User: The target is large ribosomal subunit protein uL13 from Synechococcus sp.: MNKTYLPSQGAIERNWYVVDAADQRLGRLATEIARVLRGKHKPTYTPHMDTGDFVIVINADKVTVTGRKASQKLYRRHSGRPGGMKVETFAHLQQRLPERIIEQAVKGMLPKNALGRQLFTKLKVYRGAEHPHQAQQPEVLSIQTFAGDDN

The starting binder is a nanobody: QVQLQESGGGLVQPGGSLRLSCAASGFTFSRYDLSWVRQAPGEGREWVSSIFANSDVKYYADSVKGRFTIARDNVKNTLYLLMDSLKSDDTAVYYCARHISFAGRKSWGQGTQVTVSS

Where does it sit?

Expert: All structures and outcomes here are computed, not measured. Numbering runs sequentially along each chain, without an antibody scheme.

The nanobody's CDR2 covers target strand residues Val18, Asp20, Ile58 and Val140. CDR1 meets target Val140, Ser142 and Phe146, while CDR3 reaches target Tyr17, Arg35, His41 and Glu139.

User: What does N54R+I100L do?

Expert: Asn54 in CDR2 hydrogen-bonds to the backbone of target Ala22, and Ile100 in CDR3 grazes target Ser142. The pair is a predicted gain and becomes the incumbent, the best design so far. Arg54 bonds to the backbone of target Asp23 and rests on Gln24, while Leu100 meets target Asp150. Added reach may help, but neither mutation can be credited alone.

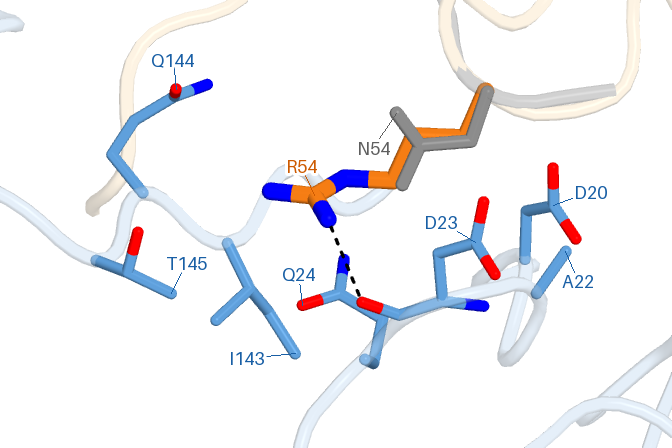
N54R, with the old side chain gray, the new one orange, and target residues including Ala22, Asp23 and Gln24 blue. In every panel, a dashed line is a polar contact in that particular model; the text counts only contacts that most of the models share.

User: And D33W+R54M?

Expert: Asp33 in CDR1 touches target Val140 and hydrogen-bonds to Ser142; Arg54 holds target Asp23 and Gln24. Predicted binding is far weaker, and no reliable pose emerges. Tryptophan may be too bulky here, though its effect is not isolated.

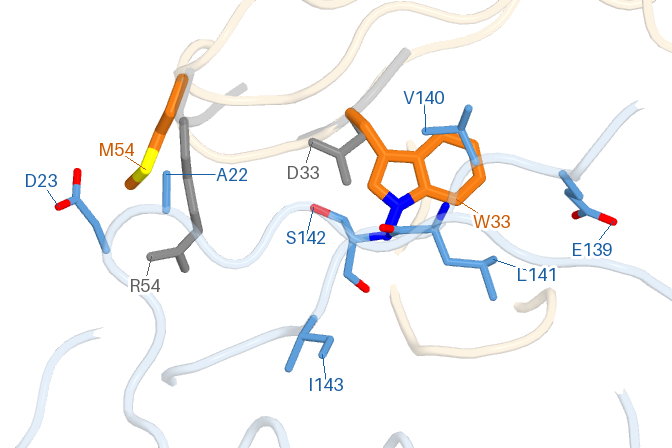
D33W+R54M beside target Ala22, Asp23, Val140 and Ser142.

User: What about V57Y?

Expert: Val57 in CDR2 lies against target Ile58 and Ala129. The mutation is computed to be unfavorable. Tyrosine keeps both contacts and bonds to the Ala129 backbone, but binder Phe52 loses target Val19 and binder Ser55 loses target Asn59. The larger ring probably unsettles its neighbors.

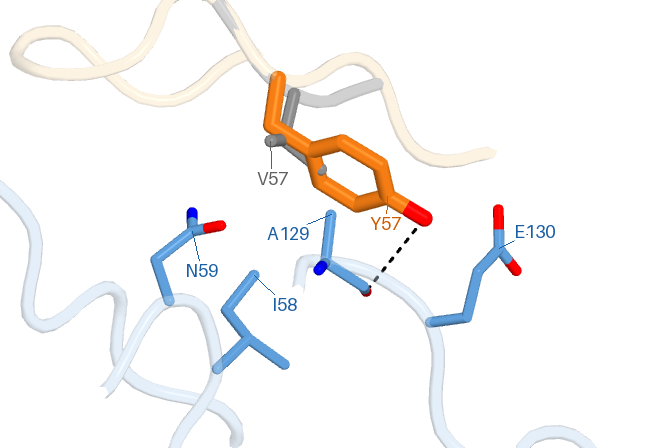
V57Y beside target Ile58, Asn59 and Ala129.

User: How does Y32H+R98N fare?

Expert: Tyr32 in CDR1 touches target Gln144 and bonds to the Asp149 backbone; Arg98 in CDR3 skims target Asp149 and Asn151. Predicted binding is about unchanged, so the incumbent stays. His32 only brushes Gln144 and Asn98 has no stable partner, but new bonds from binder Arg31 and Arg54 to the target backbone may compensate.

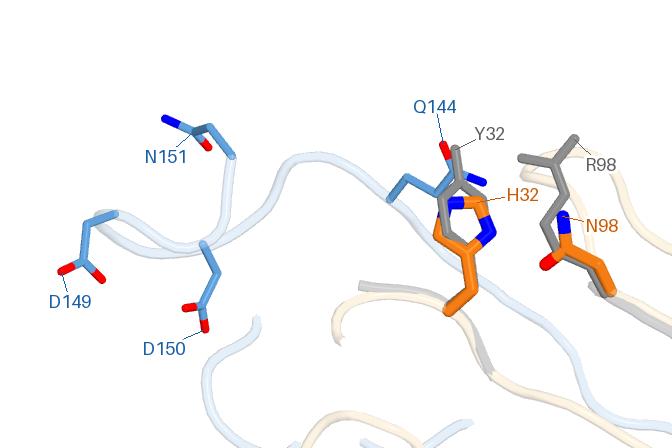
Y32H+R98N with target Gln144, Asp149, Asp150 and Asn151.

User: What happens with R31N+R54A?

Expert: Arg31 in CDR1 forms a salt bridge with target Asp149, and Arg54 contacts target Asp23 and Gln24. The variant is computed to be neutral and is not kept. Asn31 rests on target Phe146, Ala54 sits against target Ala22 and Asp23, and binder Thr28 picks up Asp149. Neither arginine appears essential.

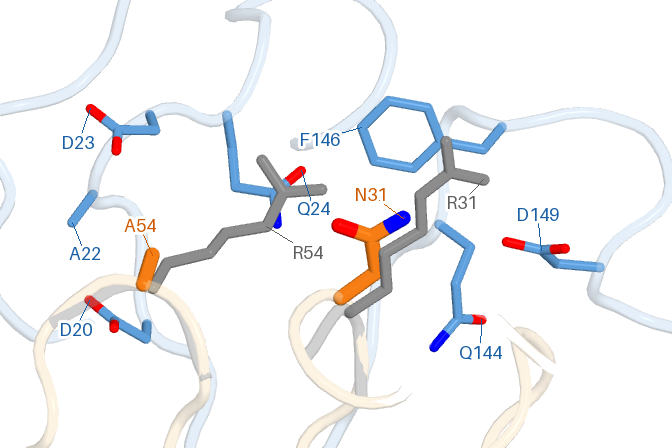
R31N+R54A with target Ala22, Asp23, Phe146 and Asp149.

User: And F52L+R54S?

Expert: Phe52 in CDR2 spans target Val18, Val19, Asp20, Ile58 and Val140, with Arg54 nearby on target Asp23 and Gln24. This is a large predicted loss. Leu52 retains only Val140, while Ser54 bonds to the backbone of target Ala22. Since position 54 accepts alanine in another variant, losing the ring's broad hydrophobic contact is the likelier cause.

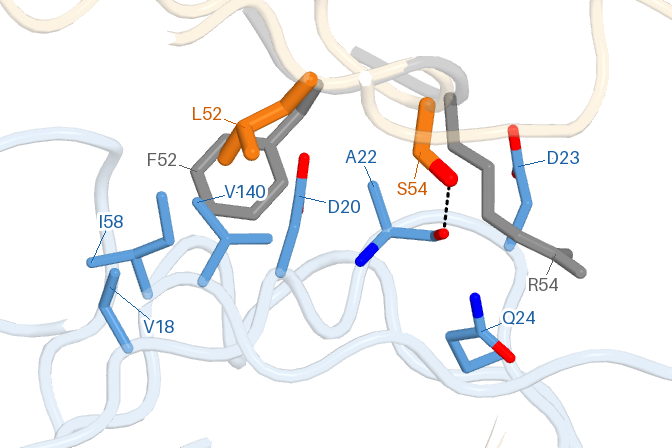
F52L+R54S with target Val18, Ala22, Ile58 and Val140.

User: What of D33H+K106N?

Expert: Binder Asp33 contacts target Val140 and Ser142, and Lys106 in CDR3 makes a salt bridge with target Glu139. The pair is computed to be strongly unfavorable, leaving the binder's placement uncertain. Either a ring at position 33 or removal of the lysine's charge could be responsible.

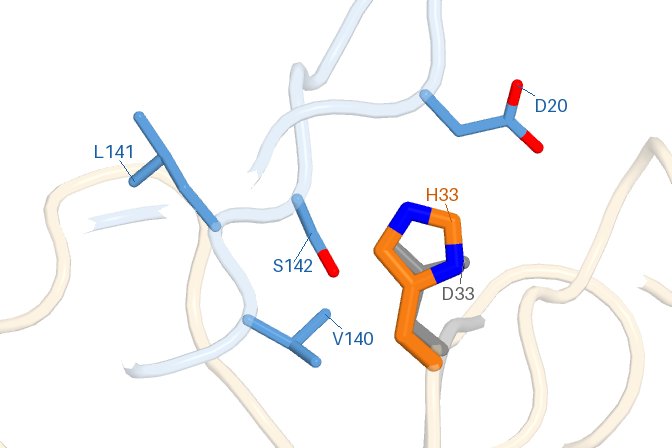
D33H beside target Asp20, Val140 and Ser142.

User: What does F102P do?

Expert: Phe102 in CDR3 makes only glancing contact with target Asp150. Predicted binding is slightly stronger, making this the incumbent. Pro102 hardly reaches target His41, but binder Ser101 gains a bond to the backbone of target Ser142, and binder Thr28 one to target Asp149. Binder Ser55 gives up hydrogen bonds. Proline may help by restricting the loop's shape.

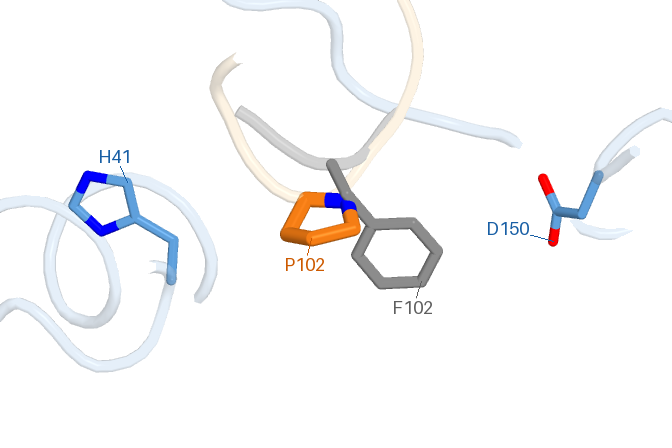
F102P with target His41 and Asp150.

User: How about F52W+R54Y?

Expert: Binder Phe52 covers the patch around target Val18 and Ile58, while Arg54 lies along target Ala22, Asp23 and Gln24. The predicted loss is large, with no trustworthy pose. The patch may not accommodate a bigger ring, although the tyrosine could also contribute.

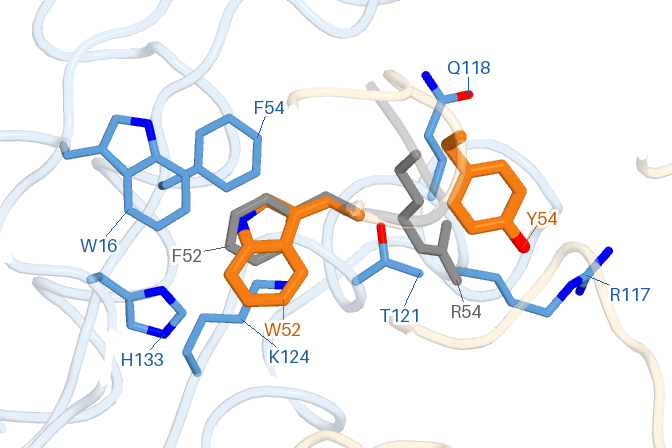
F52W+R54Y, with the old binder laid onto the new pose, near target Trp16, Phe54, Arg117 and His133.

User: And T28N?

Expert: Thr28 in CDR1 hydrogen-bonds to target Asp149. Predicted binding stays level, and the incumbent stands. Asn28 makes no lasting contact, but binder Tyr32 gains a bond to Asp149 and binder Ser55 regains its bonds, perhaps balancing the loss.

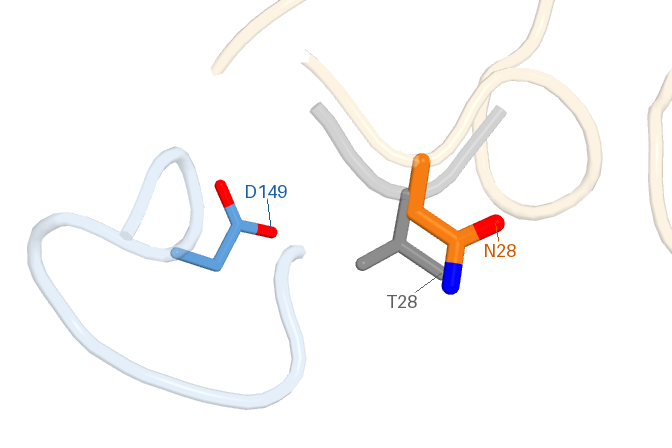
T28N with target Asp149.

User: What about S101P?

Expert: Ser101 in CDR3 bonds to the backbone of target Ser142 and touches Gln144. The mutation is computed to be favorable and joins the incumbent. Pro101 lies along target Ser142, Ile143, Gln144 and Thr145, while binder Gly26 gains a backbone bond to target Asp150. Broader packing and a stiffer loop plausibly outweigh the bonds to Ser142 lost from binder positions 101 and 33.

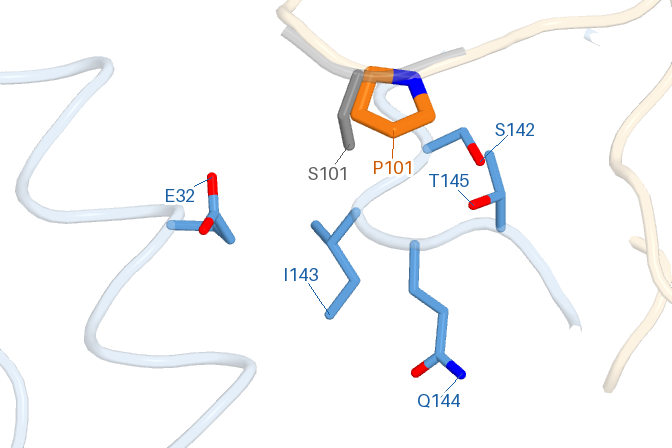
S101P beside target Ser142, Ile143, Gln144 and Thr145.

User: How does Y32N compare?

Expert: Binder Tyr32 now touches target Thr145, Phe146 and Asp149, hydrogen-bonding to the latter two. There is essentially no predicted change, so tyrosine stays. Asn32 merely grazes target Asp150, while binder Phe27 and Thr28 find new bonds to target Asp150 and Gly148, respectively. The target's tail seems able to trade partners.

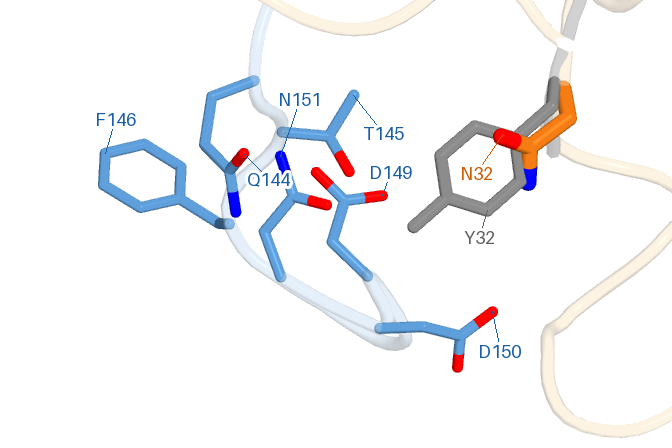
Y32N with target Thr145, Phe146, Asp149 and Asp150.

User: And S55H?

Expert: Ser55 in CDR2 hydrogen-bonds to target Asp20 and Asn59. Predicted binding is weaker. His55 leans on target Ala22 and Lys62 instead, and binder Arg54 and Val57 lose contacts. A small hydroxyl probably fits this polar spot better than a ring.

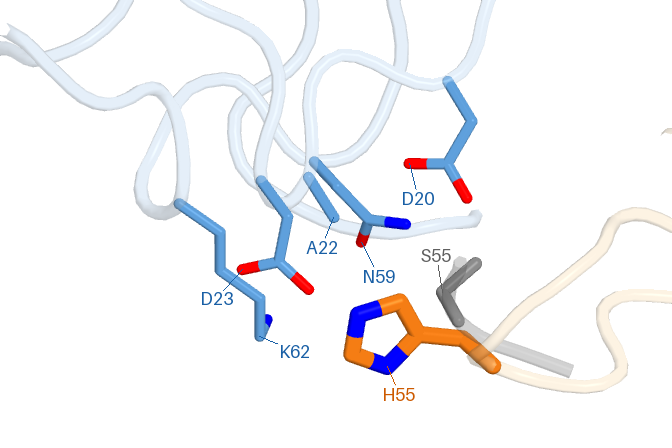
S55H with target Asp20, Ala22, Asn59 and Lys62.

User: What does A103K do?

Expert: Ala103 in CDR3 nestles against target Tyr17 and His41. The mutation brings a large predicted loss. Lys103 ends up near target Arg35, another positive charge, and the binder shifts position. Repulsion and added bulk are both plausible causes.

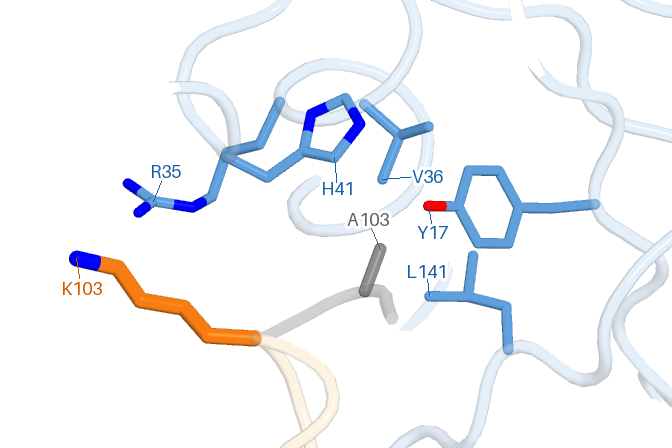
A103K with target Tyr17, Arg35 and His41.

User: What happens with F52K?

Expert: Binder Phe52 rests on target Val18, Asp20, Ile58 and Val140. Predicted binding is far weaker. The binder moves, and Lys52 only skims target Gln24. This single mutation suggests that a flexible, charged chain cannot replace the ring on a largely hydrophobic surface.

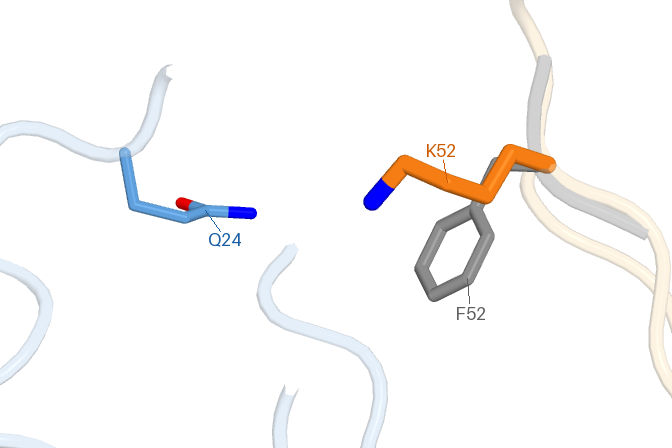
F52K, with the old binder laid onto the new pose, near target Gln24.

User: Which design is best overall, and what does this target want?

Expert: The best carries N54R+I100L+S101P+F102P: QVQLQESGGGLVQPGGSLRLSCAASGFTFSRYDLSWVRQAPGEGREWVSSIFARSDVKYYADSVKGRFTIARDNVKNTLYLLMDSLKSDDTAVYYCARHLPPAGRKSWGQGTQVTVSS

Its predicted binding is far stronger than the starting design's, and its interface is modelled with confidence.

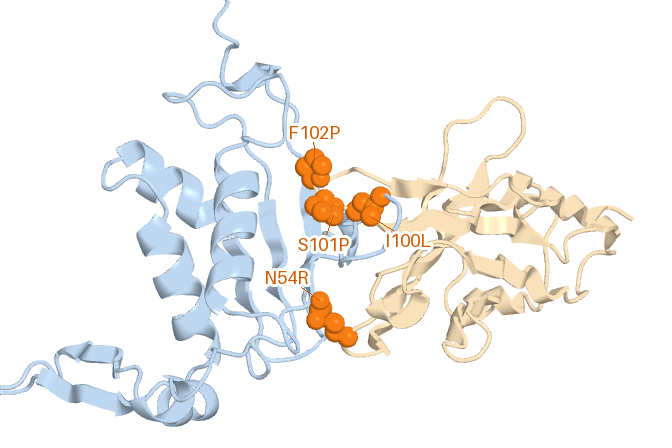
The whole final complex, with the target pale blue, the binder pale orange and the side chains that differ from the start as orange spheres.

The predictions favor phenylalanine at binder position 52, over target Val18, Ile58 and Val140. Beside it, they prefer a small hydrogen-bonding serine at 55 for target Asp20 and Asn59, and a compact valine at 57. In CDR3, they favor proline at 101 along target Ser142 to Thr145, more modestly proline at 102, and a small, uncharged residue at 103 against target Tyr17 and His41.

Keeping binder Asp33 and Lys106 looks prudent, and Arg54 with Leu100 is a predicted gain, but that evidence comes only from paired mutations. Binder positions 28, 31, 32 and 98, facing the target's tail, tolerate the changes tried. The predictions argue against bulky rings at 55, 57 and probably 33, and against lysine on the hydrophobic patch or near target Arg35.